Refining a minibinder against an abasic site processing protein

The target was an abasic site processing protein from Rhizobium, possibly a single domain of it: MINARREDIAAHKLFQGAYRSRRCLIPVTGFFEWERLSGTNQNKQPYAIAMKDGAPFALAGLWEIWHHPVGLDIRNFAIVTSAPNQMMAAIHDRMPVVLQQKDYDRWLSPEPDPSDLMKPFDADAMTMWPITRRVTTFRDAGPDIINRVELRAT

The starting design was a minibinder of 92 residues: RLRNLMLLGYDAAQNVFAFQDEDGRVLIATFDDDGDLSVIRLPPDVRGAFVDSDGDFAIFDADNRLIAQFDSDSQSLPSEDQLERIADFLAQ

The two are predicted to dock like this:
Amino acid sequence: MINARREDIAAHKLFQGAYRSRRCLIPVTGFFEWERLSGTNQNKQPYAIAMKDGAPFALAGLWEIWHHPVGLDIRNFAIVTSAPNQMMAAIHDRMPVVLQQKDYDRWLSPEPDPSDLMKPFDADAMTMWPITRRVTTFRDAGPDIINRVELRAT
Amino acid sequence: RLRNLMLLGYDAAQNVFAFQDEDGRVLIATFDDDGDLSVIRLPPDVRGAFVDSDGDFAIFDADNRLIAQFDSDSQSLPSEDQLERIADFLAQ
Repeated sequence: MINARREDIAAHKLFQGAYRSRRCLIPVTGFFEWERLSGTNQNKQPYAIAMKDGAPFALAGLWEIWHHPVGLDIRNFAIVTSAPNQMMAAIHDRMPVVLQQKDYDRWLSPEPDPSDLMKPFDADAMTMWPITRRVTTFRDAGPDIINRVELRAT
Repeated sequence: RLRNLMLLGYDAAQNVFAFQDEDGRVLIATFDDDGDLSVIRLPPDVRGAFVDSDGDFAIFDADNRLIAQFDSDSQSLPSEDQLERIADFLAQ
């Protein structure tokens, strides 16, 4: 599973260790969600989601690392998800957890269960649009998302 | 020679992996029905898009048109054997 649902994150074998000790911030300028239009995975309408003010923000993440013996490191992360806010509910039954800047340090802290942070973000601060026309907004999100994952301080 | 990869997504049903390498290039690794590995490094103007809340991922061109999309089975993890084979391929 690439995404960690808040409802079972603490009990799921794949995520419980990372949830307690390997949380991260995933800085983005937007993210994607797909609406299934006809009940098949191949008939999806992608939407871009961002802040109305265009500001960058952070998704709540968990990280893992795999060390290959020849010195190659493969890093992965899981995005924490919650129930959707009112805007996202129109297209999907889940959304990524978006953290407020005031909560970044706490998410990265040794606090063992910051479960109150894993909640839907305020719909009034966000906007979405279908991908067919939204080229410019996502130009900077892809590489920045991957290259700017902030790992939990140890 | 690559030292670090970021896993962008994994489609277990198709045995497709998407990575980002140190230069920001997207790599697509696939295992076919016989288990044979192929790796493609996409052009530098291709943007990898991550993960929706179901674990899906997509690949976009320089004009943000959708080139490919993949559906992740959220209950499946990459095996260490698959990751080892990909790492060995890239170490050549």

At the starting site, the binder's first strand paired with the backbone of target Asp73 and Arg75, and its helix lay against target Trp66, His68 and Ile74. Binder residues 52 to 58 met target Trp34 and a polar patch that included Asn3, Glu33, Arg36, Lys44 and His92.

All structures and binding effects described here were computed, not measured. Each candidate was made from, and compared with, the best design so far, called the working design.

The first candidate combined Phe50→Tyr and Leu83→Tyr, which in silico were expected to raise affinity for the target. On the binder's helix, Leu83 had touched target Ile74, while the larger tyrosine reached Trp66 as well, plausibly covering more nonpolar surface. In the fifth strand, Phe50 had only grazed target Phe32 and Trp34, whereas Tyr50 rested on target Ile26. The binder also shifted, bringing its Gln69 and Phe70 against target Phe138. Neither substitution could be credited alone, and both were carried forward.

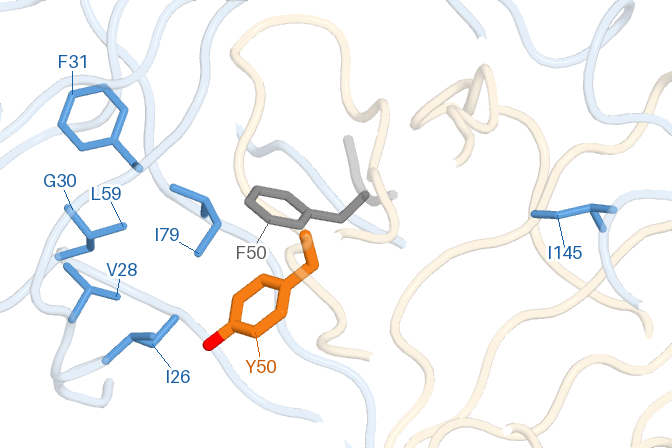
Phe50→Tyr is shown near target Ile26, Phe31 and Ile79, with the old side chain gray, the new one orange and target residues blue. Dashes in these pictures mark polar contacts in a single prediction; some don't hold up in repeat predictions, and the text doesn't count them.

With Ala58→Tyr, Asn64→Gly, Gln75→Arg and Ala91→Leu in place, the target was predicted to be engaged better than by the working design. In the sixth strand, Tyr58 kept alanine's contact with target Trp34 and added a hydrogen bond to target Lys44. On the helix, Leu91 lay against target His68 and Leu72, where alanine had merely brushed Val70. The two loop positions had lacked steady contacts; now Gly64 skimmed target Arg134 and Val135, and Arg75 sat near the like charge of target Arg5. The added packing may have outweighed that repulsion, although the pose also moved. All four substitutions were kept.

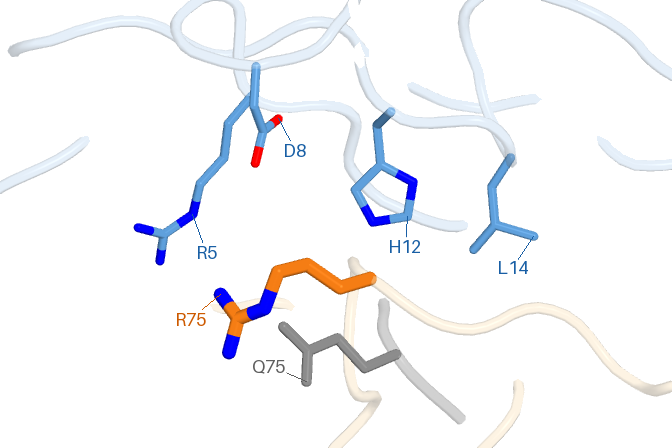
Gln75→Arg is shown with target Arg5, Asp8, His12 and Leu14.

In our computational screen, Met6→Gln together with Ser72→Ile was predicted to weaken binding. Met6, in the first strand, had lain against target Arg75 and Phe77, and glutamine retained only Phe77. Binder position 72, in the seventh strand, made no lasting contact either way. A polar amide may be a poorer partner for an aromatic ring, but the binder also shifted, and its Leu7 lost a backbone hydrogen bond to target Met1. The pair was dropped.

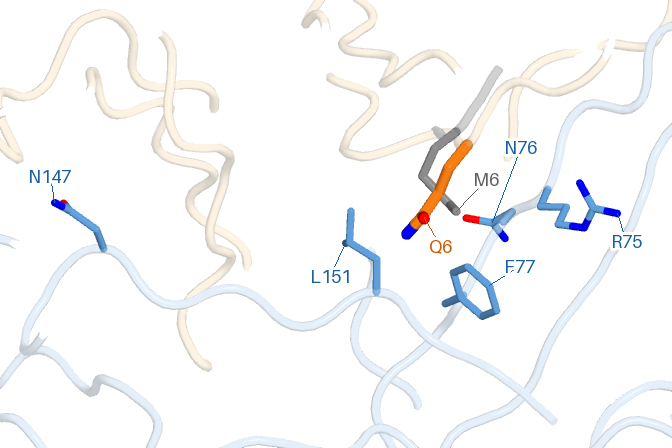
Met6→Gln is shown beside target Arg75, Asn76 and Phe77.

When Asp56→Tyr was introduced into the working design, modelled binding was left essentially unchanged. This sixth-strand position traded a salt bridge with target Lys44 for packing against target Asn41. Either the two contacts were of similar value or neither mattered much, as is common for salt bridges exposed to water. The working design kept Asp56.

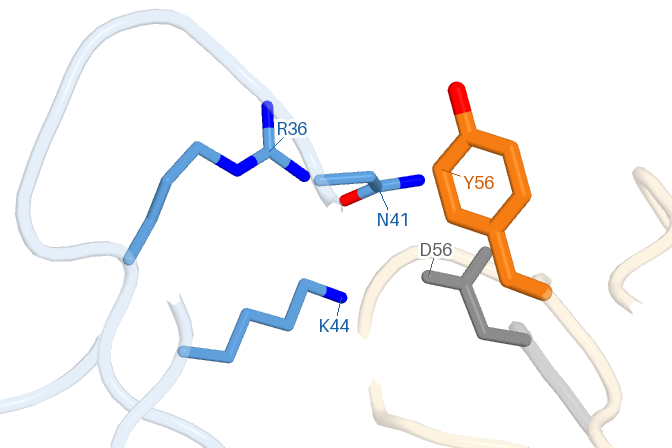
Asp56→Tyr is shown with target Arg36, Asn41 and Lys44.

In silico, Asp54→Glu with Phe60→Ile was not expected to alter affinity. The longer loop residue Glu54 preserved the salt bridge to target Arg36 and added one to Lys44, but its hydrogen bond to target His92 gave way to simple packing. In the sixth strand, Phe60 had rested on target Trp34 and Val135, while isoleucine only grazed Val135. Gains and losses may have cancelled, and neither substitution was adopted.

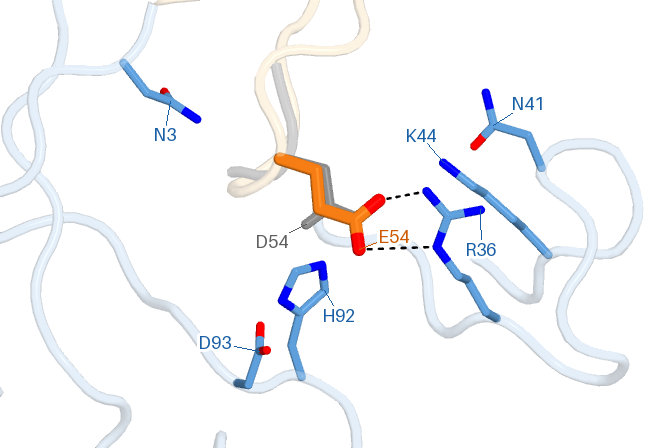
Asp54→Glu is shown among target Arg36, Lys44, His92 and Asp93.

With Leu5→Phe in place, predicted engagement of the target was worse than for the working design. Leu5, in the first strand, had touched both Leu72 and Ile74 of the target. Phenylalanine maintained the backbone pairing but lost Ile74, suggesting that a flat ring fitted this spot less well than a branched chain. New contacts from binder Leu2 and Arg3 apparently did not compensate, and leucine stayed.

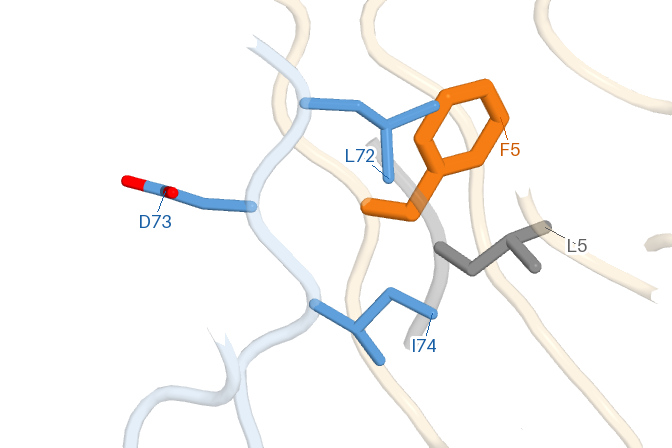
Leu5→Phe is shown against target Leu72, Asp73 and Ile74.

In our screen, Leu2→Phe with Ala87→Arg was predicted to weaken binding greatly. Near the binder's N terminus, Leu2 had touched target Leu72, and on the helix Ala87 had sat against target Trp66 and His68. The candidate could not be placed reliably, so its contacts were unknown. A long, charged arginine might have crowded the helix away from those rings, though the phenylalanine could also have contributed. Both were discarded.

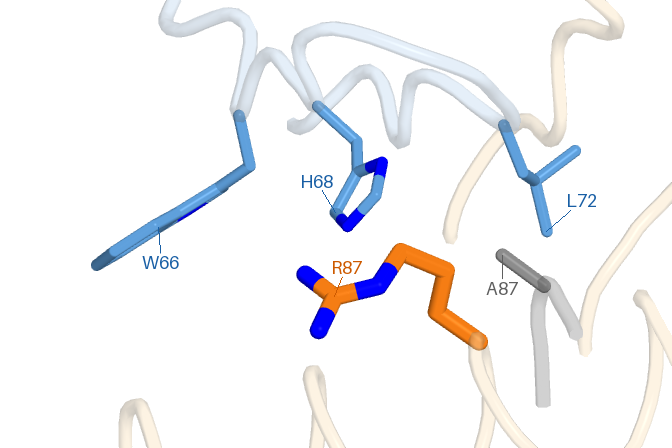
Ala87→Arg is shown with target Trp66, His68 and Leu72.

When Asp63→Tyr and Tyr83→Glu were introduced, computed binding was much weaker. The loop residue Asp63 had made a backbone hydrogen bond with target Arg134, and Tyr83 had covered target Trp66 and Ile74. No trustworthy arrangement emerged for the new complex. Burying a carboxylate against nonpolar side chains is costly, which made Glu83 a likely but unproven cause. The working design stood.

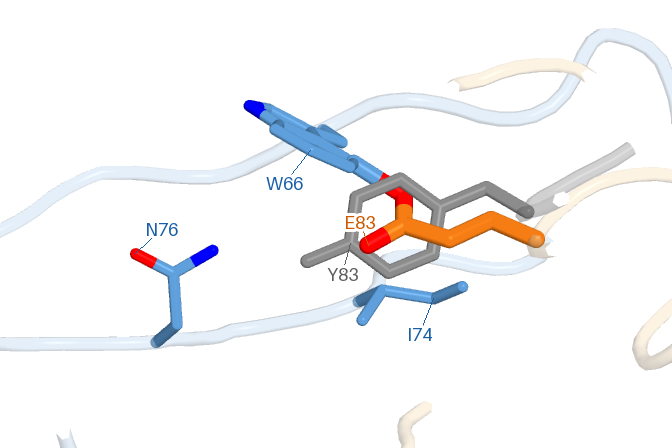
Tyr83→Glu is shown near target Trp66, Ile74 and Asn76.

In silico, Asn4→Tyr was expected to lower affinity sharply. Asn4, in the first strand, had hydrogen-bonded to target Arg75. Tyrosine instead lay against target Asp73 and Arg75, and the binder adopted a different pose. The small polar side chain may have helped align the paired strands in a way that a bulky ring could not. Asparagine was retained.

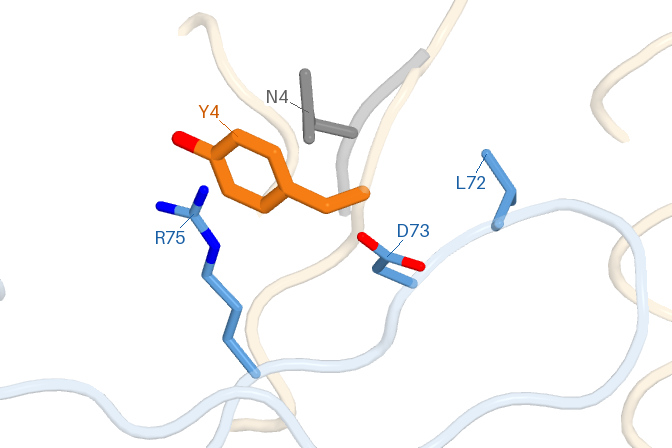
Asn4→Tyr is shown with target Leu72, Asp73 and Arg75, with the old binder laid onto the new pose.

With Ser53→Trp in place, the target was predicted to be held less well than by the working design. From its loop, Ser53 had hydrogen-bonded to target Asn3 and Glu33 and touched Arg94. Tryptophan reached much more of the target, including Phe31, Thr81, Met88, His92 and Pro96. However, the pose shifted, the backbone bond to target Glu33 disappeared, and binder Tyr50 and Asp52 lost polar contacts. The extra packing seemed to cost more in the surrounding network than it earned, so serine stayed.

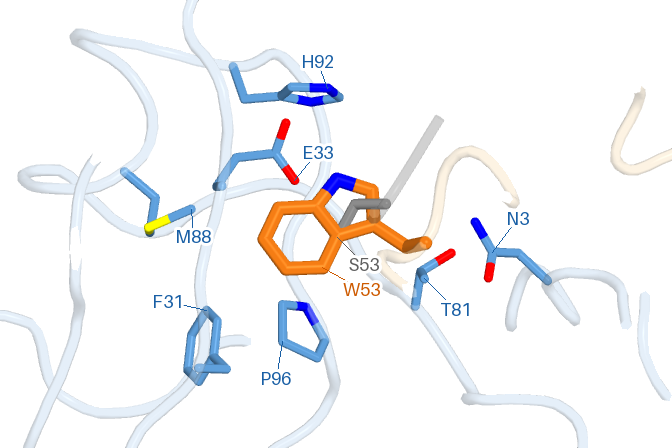
Ser53→Trp is shown among target Phe31, Glu33, Met88, His92 and Pro96.

In our computational screen, Met6→Ile, Asp71→Ser and Ser74→Pro together were predicted to strengthen binding. Ile6 kept target Phe77 but gave up Arg75, and Pro74 touched target Asn3 as serine had. Binder position 71, in the seventh strand, had no steady partner just before or after the change. These contacts did not explain the gain. Isoleucine favors strands and proline stiffens loops, so a better-organized binder was one possibility. All three entered the working design.

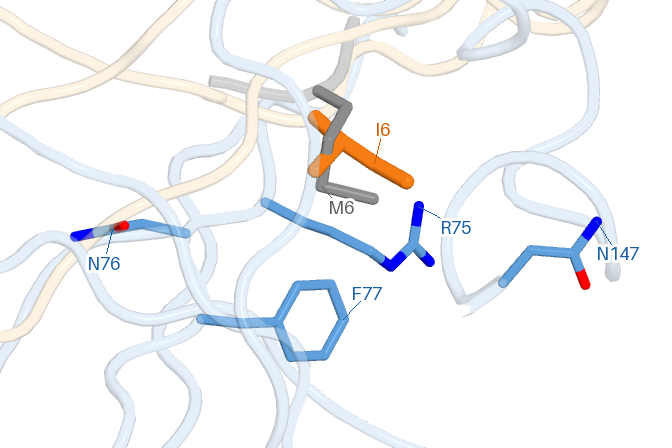
Met6→Ile is shown beside target Arg75, Asn76 and Phe77.

When Tyr50→Phe, Asp52→Ser and Ser53→Thr were introduced, modelled binding was weakened. Tyr50 had by now settled against target Phe32, Trp34 and Phe138, and phenylalanine held none of them steadily. In the same strand, Ser52 lacked aspartate's packing on target Trp34 and its salt bridge to Lys44. Thr53 gained hydrogen bonds to target Asn3 and His92 in a shifted pose, but the losses beside it probably counted for more. The set was rejected.

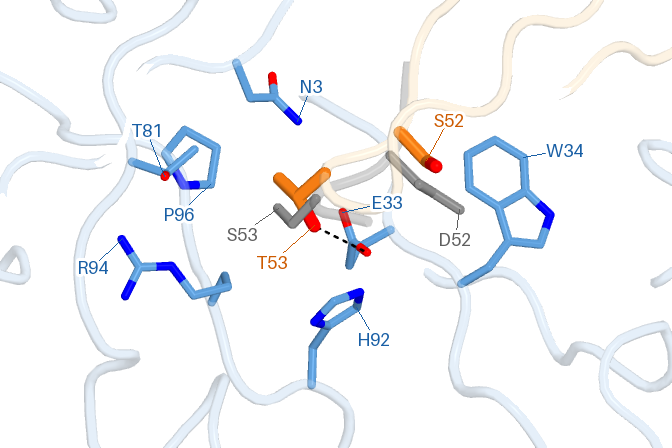
Ser53→Thr and Asp52→Ser are shown with target Asn3, Glu33, Trp34 and His92.

In silico, Glu84→Gln was expected to make little difference to affinity. Both side chains leaned from the helix onto target Trp66, and glutamine added a hydrogen bond to target His68. The shared packing seemed to matter more here than the charge or the extra bond. The working design kept Glu84.

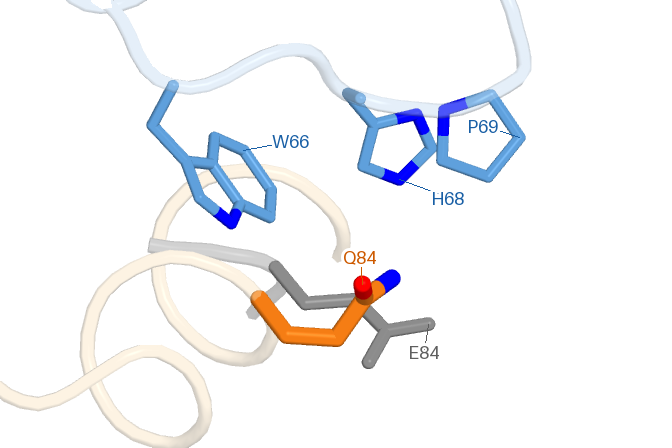
Glu84→Gln is shown near target Trp66, His68 and Pro69.

With Tyr58→Val in place, computed engagement of the target fell below that of the working design. Valine still touched target Trp34 but could not hydrogen-bond to target Lys44. The binder shifted, and its Asp52 and Gly64 lost their links to target Lys44 and Val135, respectively. This single change supported a role for tyrosine's ring, its hydroxyl or both, and Tyr58 remained.

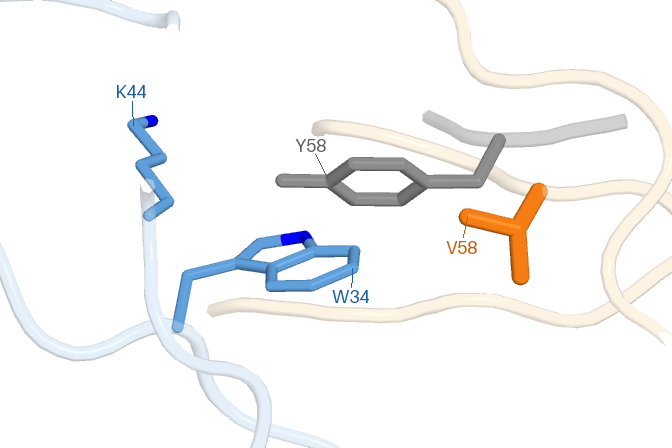
Tyr58→Val is shown with target Trp34 and Lys44.

In our screen, the combination of Leu5→Tyr, Leu7→Arg, Tyr58→Ile and Leu77→Glu was predicted to weaken binding severely. Binder Leu5 and Leu7 had formed much of the strand pairing, Tyr58 had contacted target Trp34 and Lys44, and the loop residue Leu77 had rested on target Ile2 and Leu14. No dependable pose was found. Making three contacting leucines more polar or charged plausibly spoiled their packing, but the effects could not be separated. None was kept.

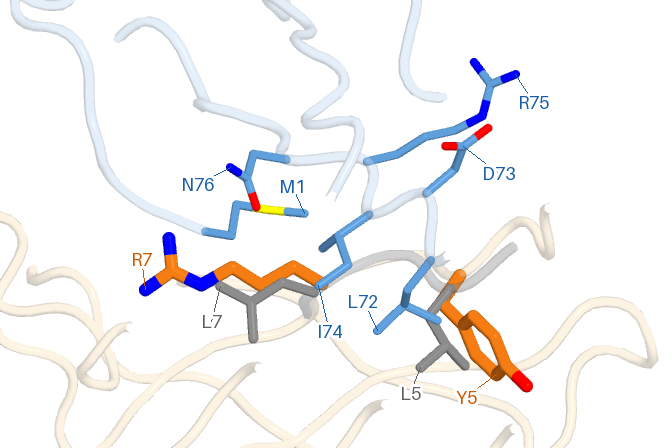
Leu5→Tyr and Leu7→Arg are shown with target Met1 and Leu72 through Asn76, with the old binder laid onto the new pose.

When Leu5→Asn, Leu8→Glu and Tyr83→Leu were introduced, predicted binding was far weaker. Binder Leu5 and Tyr83 had both touched target Ile74, and Leu8, in the first strand, had paired with the backbone of target Met1. The new complex was too uncertain to interpret. Leucine at position 83 had been compatible with the starting interface, so suspicion fell more on the two polar strand substitutions. The working design was unchanged.

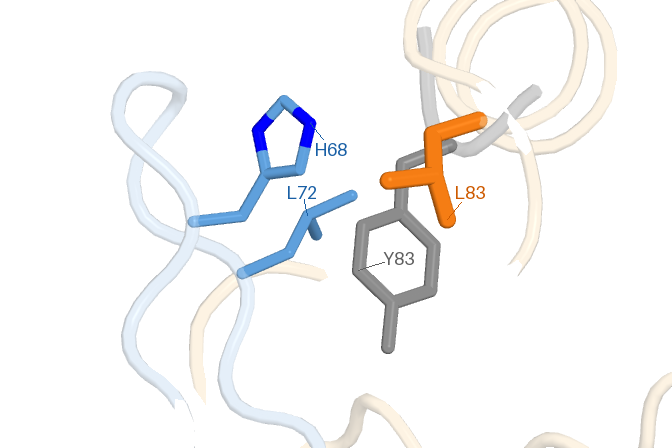
Tyr83→Leu is shown with target His68 and Leu72, with the old binder laid onto the new pose.

In silico, Gln69→Glu was expected to raise affinity for the target. Gln69, in the seventh strand, had no steady contact at this stage, whereas the similarly sized glutamate formed a salt bridge with target Lys44. Binder Asp52 gave up its own bridge to that lysine, and binder Asp56 gained one to target Arg36. The added charge apparently allowed a better pairing of acids with this basic patch, and the substitution was kept.

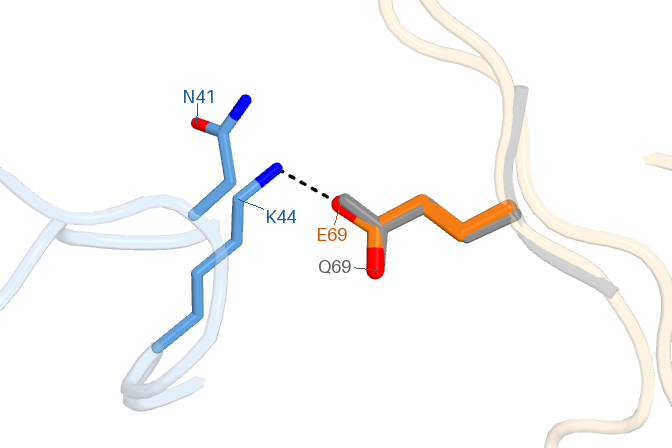
Gln69→Glu is shown with target Asn41 and Lys44.

That candidate was the best overall, with a confidently modelled interface and far better predicted binding than the starting design. It carried Met6→Ile, Phe50→Tyr, Ala58→Tyr, Asn64→Gly, Gln69→Glu, Asp71→Ser, Ser74→Pro, Gln75→Arg, Leu83→Tyr and Ala91→Leu.

Its sequence was: RLRNLILLGYDAAQNVFAFQDEDGRVLIATFDDDGDLSVIRLPPDVRGAYVDSDGDFYIFDADGRLIAEFSSDPRSLPSEDQYERIADFLLQ

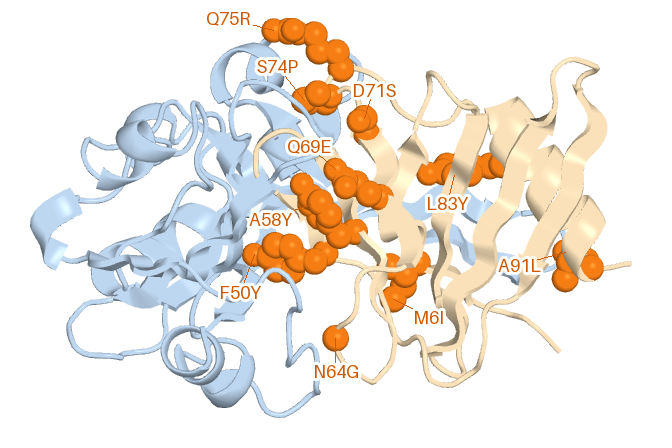
The whole final complex is shown with the target pale blue, the binder pale orange and the side chains that differ from the start as orange spheres.

Taken together, the predictions favored a binder whose first strand paired with target Met1, Asp73 and Arg75, with a small hydrogen-bonding asparagine at position 4, leucine at 5 and a nonpolar residue at 6 against target Phe77. On the helix, they favored an aromatic Tyr83, a small Ala87 and an aliphatic Leu91 over target Trp66, His68, Leu72 and Ile74, although these were only tested alongside other changes. Around target Trp34, they favored the rings of binder Tyr50 and Tyr58, with a compact Ser53 bonded to target Glu33 and an acidic Glu69 facing target Lys44. Binder positions 56 and 84 each tolerated the alternative tried.

The predictions argued against bulky rings at binder positions 4, 5 and 53, against shrinking Tyr58 and, less certainly, against charges at packing positions such as 7, 77, 83 and 87. They tended to favor added contacts that left the strand pairing and the neighboring hydrogen bonds largely intact.